Student: How does a binder cover a site that mixes greasy methionines, cysteines and a valine with acidic side chains that need water or polar partners? That is the problem posed by this (2Fe-2S)-binding protein from Pseudomonadota.

The target sequence is: MLEGASGGGVKRLIFLSDDGEIAIDADESVSVMQAAKAHGVPGIDADCGGSMVCGTCHVYVLDDLRGTLPAPSDMEREMLEYVPDPHPEARLSCQLRVSDCADGMRFEVPHAQR

The starting nanobody is: QVQLVESGGGMVQPGGSLRLSCAASGFTSIILFSSWVRRAPGKGPEWVSTIFIRSGSTYYADSVKGRFTISRDNAKNTLYLQMNSLKPEDTALYYCARLARDPGSGGNYLHWGQGTQVTVSS

Predicted structure:
Amino acid sequence: MLEGASGGGVKRLIFLSDDGEIAIDADESVSVMQAAKAHGVPGIDADCGGSMVCGTCHVYVLDDLRGTLPAPSDMEREMLEYVPDPHPEARLSCQLRVSDCADGMRFEVPHAQR
Amino acid sequence: QVQLVESGGGMVQPGGSLRLSCAASGFTSIILFSSWVRRAPGKGPEWVSTIFIRSGSTYYADSVKGRFTISRDNAKNTLYLQMNSLKPEDTALYYCARLARDPGSGGNYLHWGQGTQVTVSS
Repeated sequence: MLEGASGGGVKRLIFLSDDGEIAIDADESVSVMQAAKAHGVPGIDADCGGSMVCGTCHVYVLDDLRGTLPAPSDMEREMLEYVPDPHPEARLSCQLRVSDCADGMRFEVPHAQR
Repeated sequence: QVQLVESGGGMVQPGGSLRLSCAASGFTSIILFSSWVRRAPGKGPEWVSTIFIRSGSTYYADSVKGRFTISRDNAKNTLYLQMNSLKPEDTALYYCARLARDPGSGGNYLHWGQGTQVTVSS
């Protein structure tokens, strides 16, 4: 009964906002941004389509308890200084691979991307 | 009105060089960073390079590192991409992009040019 509909594994990701919670079964082959957009998660604008030039895909990582996500690159760190509400837990979701997430990992969608 | 206009594209043989320019006009905003992004036929956007205005830091995609150089001329409000040792896989429509703070809303907005074609073929 645990057979995937697509080729490859999936992870459950949970996105939190003021308007509620959205859980998705994300394809491990794509980025967190790509998975969120494909499943209609609101509040992730991704104006640049994941080309790392806009910051409108930022999210807060709520519970990387196992430390599975790679540290942001220097480029990502500098980009994150220009999001509306800079925060130590902020990451660009286009730079996070679903395969690096723990199953059930939780993200907060920021109030504004600009 | 904000406008970004790319130029300098063209056809070149493998191993050749081109310099792309991106002229900006109509900006009354604080510019935060400028970037080059390319789109090959049938593919999605691929980040190439970014220069941050305040820090002066430059960053490059691994595929172009050592061959491409991003720079800018503040007096001319122009962004450049020097492309050396060009390969067929560099063939793409090259866009400049700029993140700027809108003085009205205080928010940061991404602006795009219309692109300039680079074709590398033997």

Tutor: All structures and outcomes here are computed predictions about the interface, not measurements. Numbering is sequential along each chain, with no antibody scheme. At the start, the nanobody's CDR2 loop faces a target helix carrying Met75, Glu78, Met79 and Tyr82, while its framework and CDR3 meet a target loop spanning Cys48 to Cys54. CDR1 touches both.

Student: What happens with T50E and Y59K in CDR2?

Tutor: They are predicted to destabilize the complex severely. Binder Thr50 and Tyr59 originally lie against target Met75, and Tyr59 also touches target Asp74 and hydrogen-bonds to Glu78. The variant has no reliable pose, so its contacts are unknown. Burying charge beside a methionine may be costly, but either mutation could be responsible.

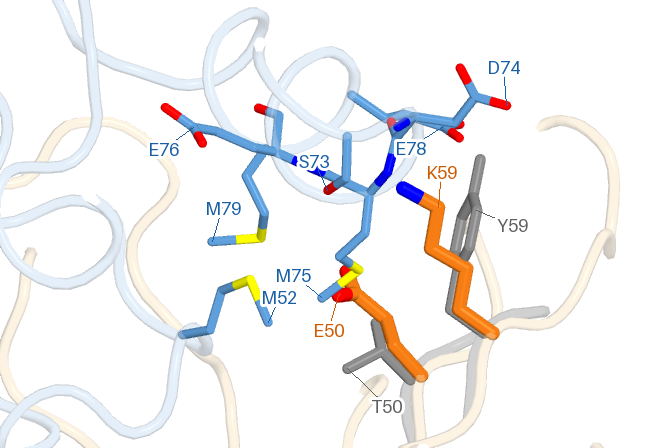
T50E and Y59K laid onto the starting pose near target Asp74, Met75 and Glu78, with old side chains gray, new ones orange and target residues blue. Each close-up shows one of several predicted models, with close polar atoms joined by dashes; the text follows the consensus of the predictions, so the two can differ.

Student: And R54Y with S55A, in the same loop?

Tutor: Predicted affinity is about unchanged. Binder Arg54 only grazes target Tyr82, and its replacement finds no lasting partner. Alanine removes the hydrogen bond from binder Ser55 to target Glu78, so that bond seems dispensable in this setting. The start remains the best design so far.

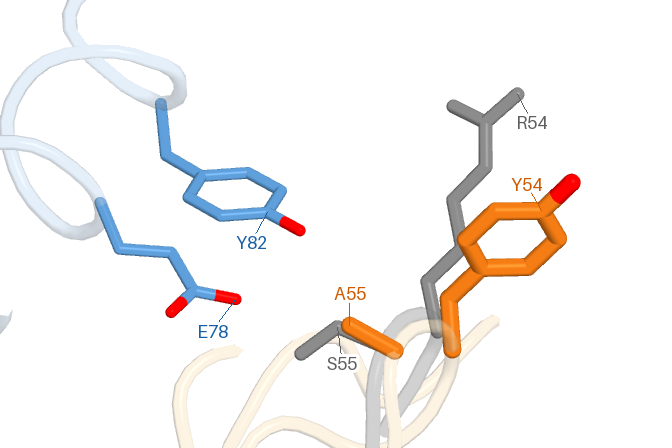
R54Y and S55A with target Glu78 and Tyr82.

Student: What about F52Y in CDR2 with N108Y in CDR3?

Tutor: Predicted affinity decreases sharply. Binder Phe52 nestles among target Met75, Glu78, Met79 and Tyr82, while binder Asn108 hydrogen-bonds to the Tyr82 backbone. The variant cannot be placed with confidence. An added hydroxyl might crowd the first site, or a bulky ring might disrupt the second.

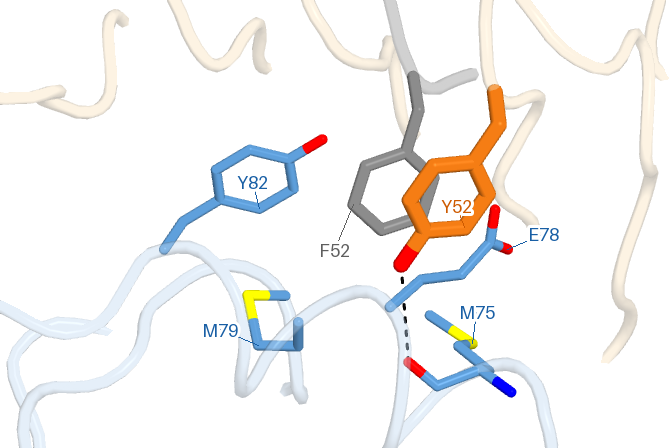
F52Y among target Met75, Glu78, Met79 and Tyr82.

Student: How does L32Y in CDR1 fare?

Tutor: It is predicted to be harmless, without a gain, and is not kept. Leucine and tyrosine both rest against target Tyr82, so an aromatic ring apparently adds little there.

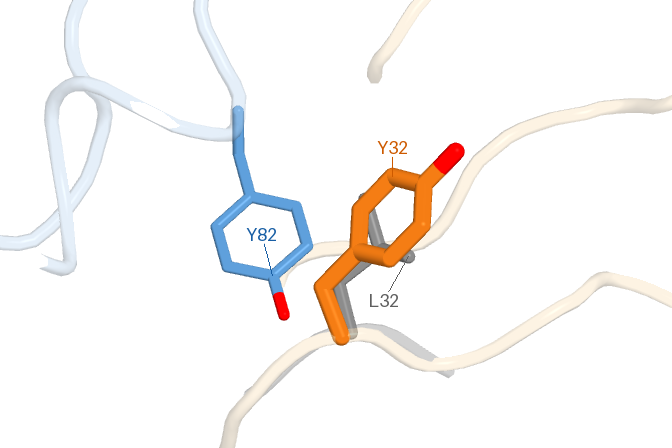
L32Y beside target Tyr82.

Student: And S57G in CDR2?

Tutor: Predicted binding stays level. Binder Ser57 only brushes target Glu78 in this design, so glycine, with no lasting contact, gives up little. Serine stays.

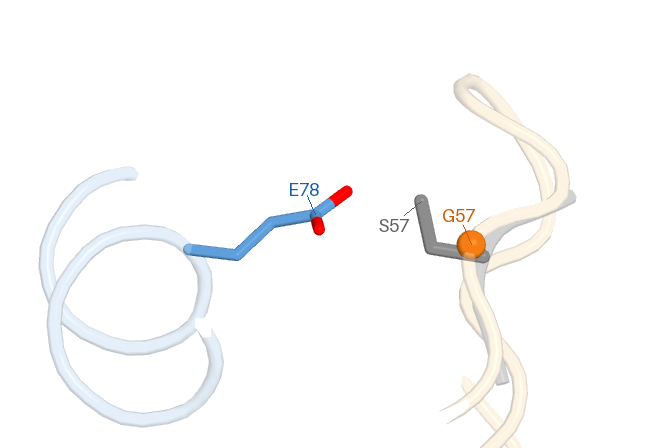
S57G near target Glu78.

Student: What does L99F in CDR3 do?

Tutor: It is predicted to boost binding. The leucine scarcely reaches target Cys54 and Tyr82, whereas phenylalanine settles against target Cys54 and Thr56. Binder Phe33 also gains contact with Cys54, although framework Val37 and Trp47 lose some contact with the target loop. The larger ring plausibly fills spare room. This becomes the best design so far.

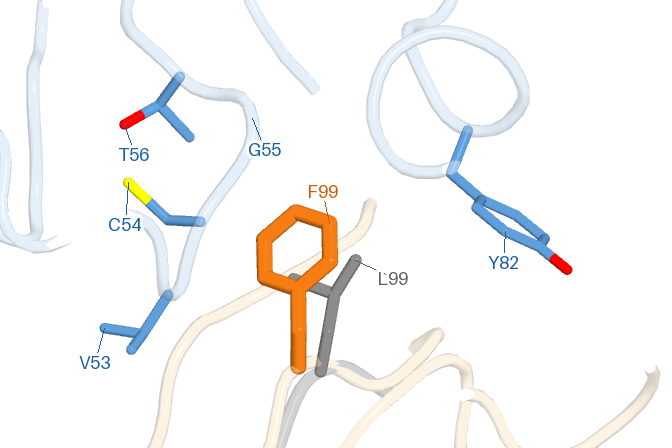
L99F with target Cys54, Thr56 and Tyr82.

Student: Building on that, what about A97L in CDR3?

Tutor: It is predicted to diminish binding, so alanine stays. Both side chains touch target Val53. With leucine, binder Trp47 gains contact with that valine, but binder Trp112 loses it and Phe33 leaves target Cys54. The extra bulk may displace its neighbors.

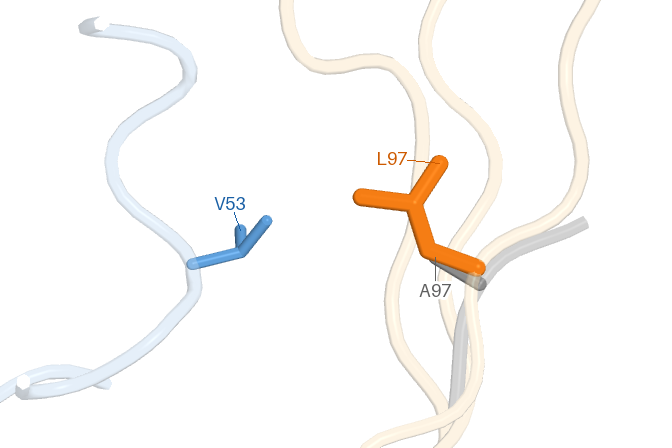
A97L beside target Val53.

Student: How about S55I and S57E in CDR2?

Tutor: The pair is predicted to be harmful. In the best design so far, both serines hydrogen-bond to target Glu78. Isoleucine has no side-chain donor, glutamate brings a like charge close, and binder Tyr59 loses its bond to Glu78 too. The likely cost is a carboxylate both deprived of partners and repelled.

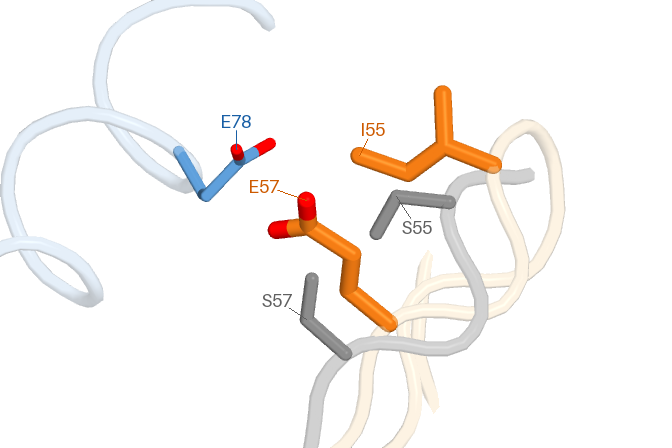
S55I and S57E around target Glu78.

Student: What comes of G107R with L110V in CDR3?

Tutor: Predicted affinity hardly moves. Binder Gly107 just skims target Arg114, while arginine lies against it, perhaps offsetting added contact with repulsion. Binder Leu110 touches target Asp47, Cys48 and Val53; valine touches Cys54 instead, and binder Phe33 loses that cysteine. Neither mutation is kept.

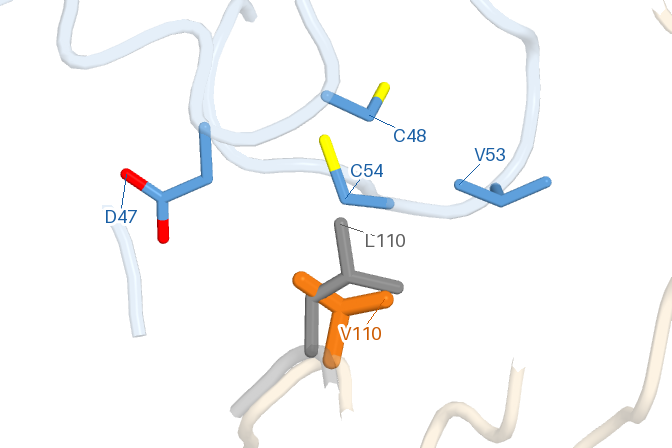
L110V with target Asp47, Cys48, Val53 and Cys54.

Student: And if L110V comes with S57N?

Tutor: That is predicted to be neutral as well, and is set aside. The same contacts shift around the target loop, while binder Asn57 preserves the hydrogen bond to target Glu78. An amide can apparently stand in for the hydroxyl.

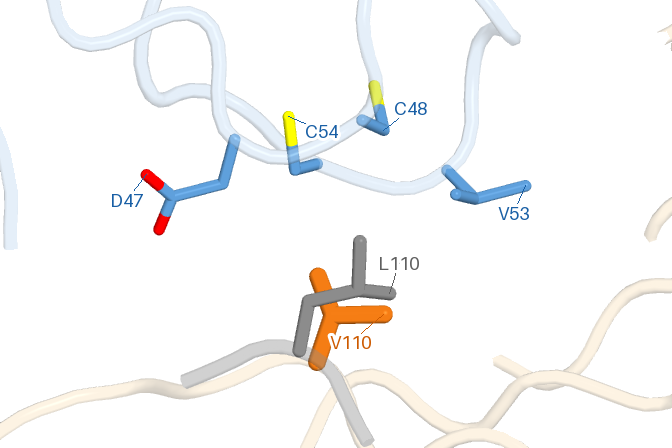
L110V beside target Asp47, Cys48, Val53 and Cys54.

Student: What about S55T with S57N?

Tutor: The complex is predicted to be about as stable as before. Both new side chains hydrogen-bond to target Glu78, as the serines do, and asparagine also leans against it without evident benefit. The best design so far still carries only L99F.

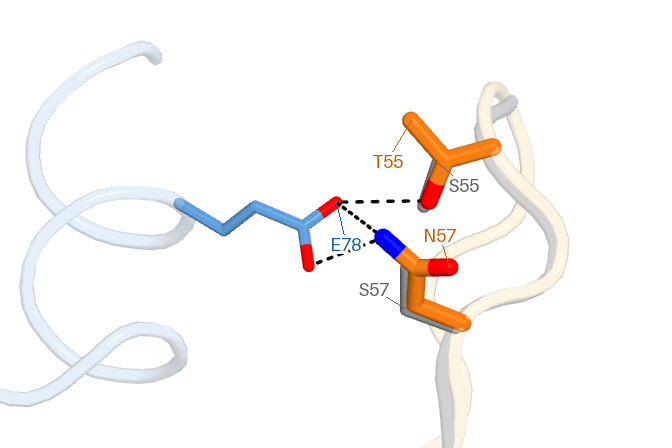
S55T and S57N around target Glu78.

Student: And S55T with A100S in CDR3?

Tutor: Predicted affinity holds steady, so neither is adopted. Threonine retains the bond to target Glu78, and binder position 100 has no consistent contact as either alanine or serine. Binder Phe33 loses its contact with target Cys54.

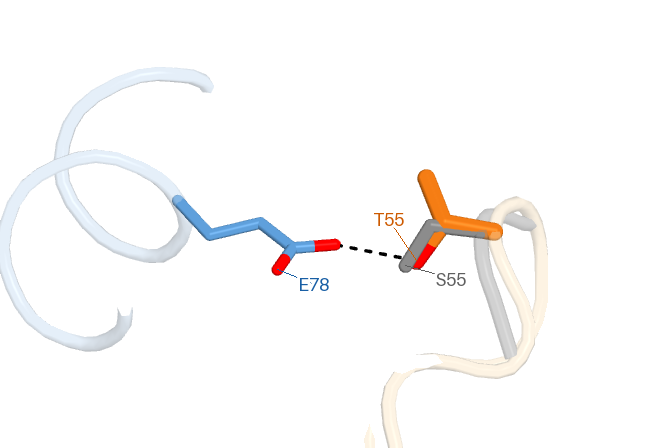
S55T beside target Glu78.

Student: What happens with F33E in CDR1 and F52Y in CDR2?

Tutor: They are predicted to diminish binding greatly. Binder Phe33 touches target Val53, Cys54 and Met79. Glutamate remains against Val53 and Met79, nonpolar neighbors that probably cannot repay the cost of stripping water from its charge. Binder Tyr52 keeps the phenylalanine's contacts and adds hydrogen bonds to the backbone of target Met75 and Met79, so extra bonds guarantee nothing. Both variants containing F52Y fare badly, but neither isolates it.

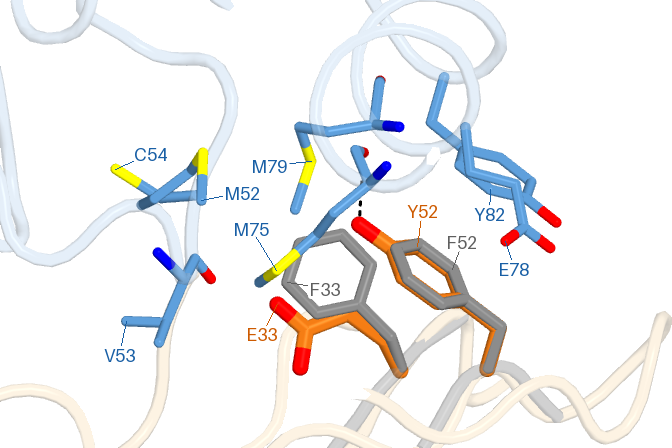
F33E and F52Y with target Val53, Cys54, Met75 and Met79.

Student: How about F33S with Y109I in CDR3?

Tutor: This pair is predicted to stabilize the complex, and both join L99F in the best design so far. Neither new side chain holds a contact, so the packing of binder Phe33 is gone, as is that of Tyr109 on target Arg114. Elsewhere, framework Val37 regains target Ser51 and Val53, and framework Pro45 reaches target Gly49, while binder Ser57, Leu110 and Trp112 lose their links to target Glu78, Asp47 and Val53, respectively. Less bulk may let the nanobody reseat, but the contacts do not clearly explain the gain.

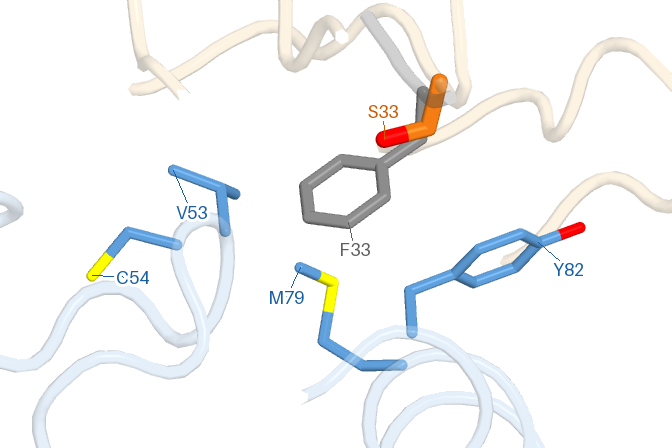
F33S with target Val53, Cys54, Met79 and Tyr82.

Student: What do S57N and L110V do on this background?

Tutor: They are again predicted to be harmless, and are not carried forward. Asparagine hydrogen-bonds to target Glu78, which binder Ser57 now only grazes. Valine keeps target Cys54 but gives up Cys48 and Val53, and binder Trp112 replaces Trp47 against Val53. Gains and losses may cancel.

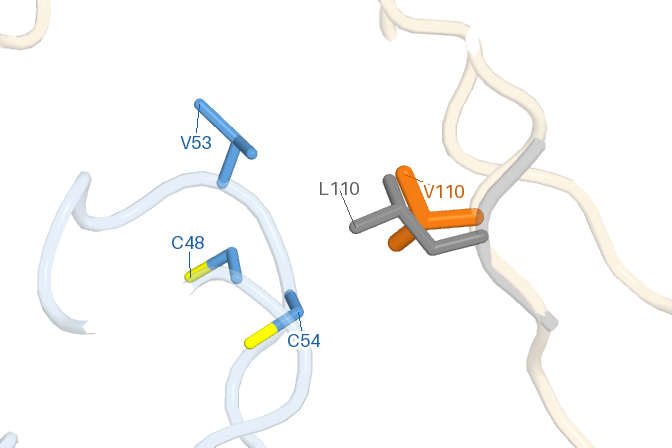
L110V near target Cys48, Val53 and Cys54.

Student: And S55T with A100S on this background?

Tutor: Predicted affinity increases, and both enter the best design so far. Binder Thr55 keeps the hydrogen bond to target Glu78 and now also presses against it. Binder Arg54 gains a salt bridge with target Glu81 and binder Ser57 bonds to Glu78 again, though Trp47 loses target Val53. Binder Ser100 still has no steady partner, but an indirect role is possible. Since this pair is neutral before F33S and Y109I, its value appears to depend on its surroundings.

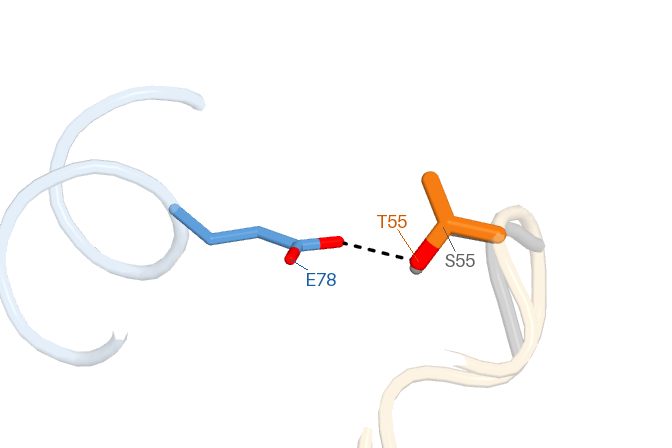
S55T with target Glu78.

Student: What about T55Q in CDR2 with G107P in CDR3?

Tutor: They are predicted to destabilize the complex. Glutamine hydrogen-bonds to target Glu78 and Tyr82 but lacks threonine's packing. Proline, like glycine, hardly reaches target Arg114, and binder Arg101 loses a hydrogen bond to the backbone of target Tyr82. Either the longer side chain or a constrained CDR3 could be the cause.

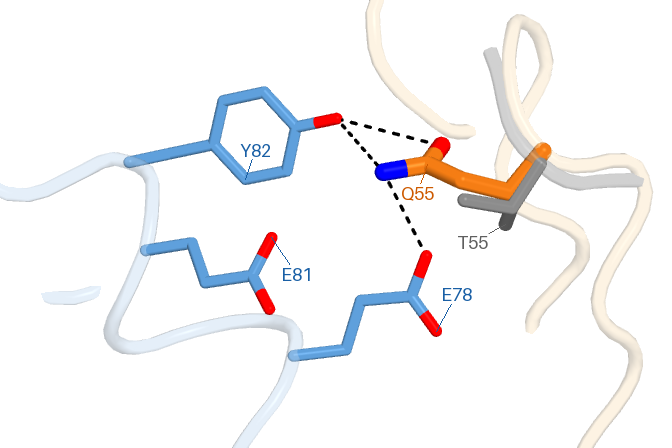
T55Q with target Glu78, Glu81 and Tyr82.

Student: How does L32Y fare together with T55S?

Tutor: Predicted affinity decreases. Binder position 32 still touches target Tyr82, and serine still bonds to target Glu78, but threonine's packing disappears, along with the bond from binder Arg101 to the Tyr82 backbone. The earlier neutrality of L32Y points toward the lost methyl group, although that comparison uses a different background.

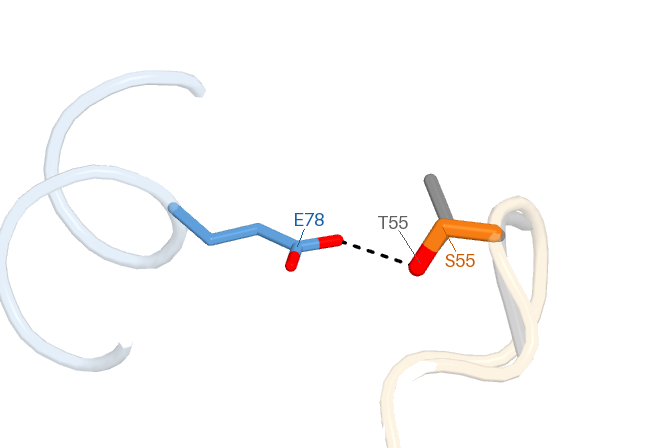
T55S beside target Glu78.

Student: And S57D in CDR2 with F99Y in CDR3?

Tutor: The combination is predicted to be harmful. Aspartate replaces a hydrogen bond to target Glu78 with a neighboring negative charge, and binder Thr55 loses its packing there. Binder Tyr99 keeps the phenylalanine's current contacts with target Cys54 and Met79, loses Tyr82 and bonds to the backbone of target Gly55, while framework contacts shift. Repulsion would fit the S57E variant too, though neither acid appears alone.

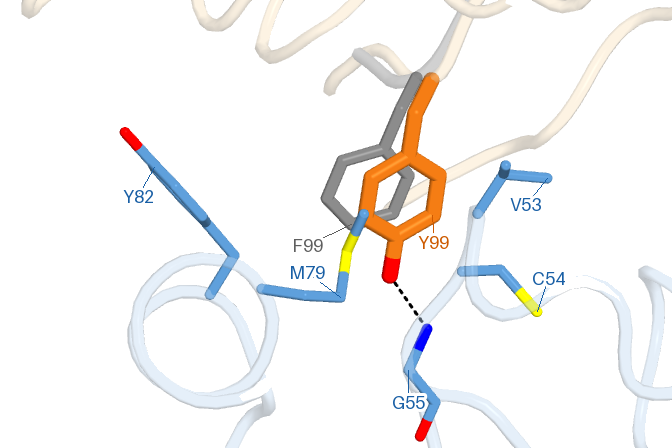
F99Y with target Cys54, Gly55, Met79 and Tyr82.

Student: Which design comes out best overall?

Tutor: The one carrying F33S, S55T, L99F, A100S and Y109I. It is predicted to bind far better than the start, with a confidently modelled interface.

Its sequence is: QVQLVESGGGMVQPGGSLRLSCAASGFTSIILSSSWVRRAPGKGPEWVSTIFIRTGSTYYADSVKGRFTISRDNAKNTLYLQMNSLKPEDTALYYCARFSRDPGSGGNILHWGQGTQVTVSS

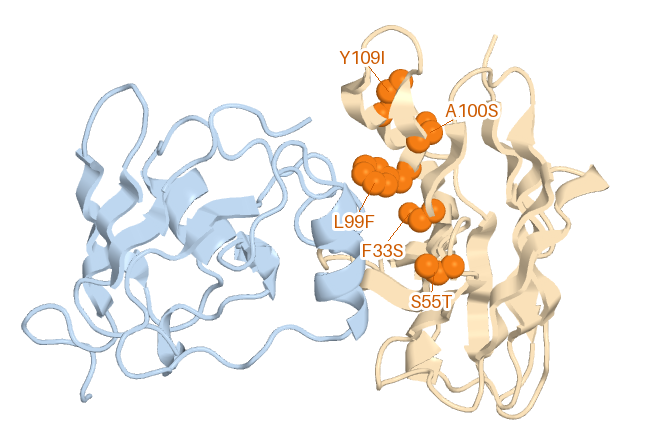
The final complex, with the target pale blue, the binder pale orange and the side chains that differ from the start as orange spheres.

Student: So what does this target want from a binder?

Tutor: The predictions favor hydrophobic cover for its nonpolar patches and hydrogen-bond donors for its acids. On the helix, binder Phe52, Thr50, Trp47 and Leu32 together cover target Met75, Met79 and Tyr82. Binder Thr55, Ser57 and Tyr59 surround target Glu78 with hydroxyls, with asparagine tolerated at 57. Binder Arg54 pairs with target Glu81, and binder Arg101 and Asn108 bond to the backbone of target Tyr82.

Against the target loop, they favor binder Phe99, the only improvement traced to a single mutation, alongside Ser35 and the nonpolar Val37, Pro45, Trp47, Leu110 and Trp112. A small serine at binder position 33 is favored together with isoleucine at 109.

They disfavor extra bulk at binder position 97. Less certainly, because the mutations come in pairs, they also disfavor acids at 33, 50 or 57, tyrosine at 52, and giving up threonine's combination of packing and hydrogen bonding at 55.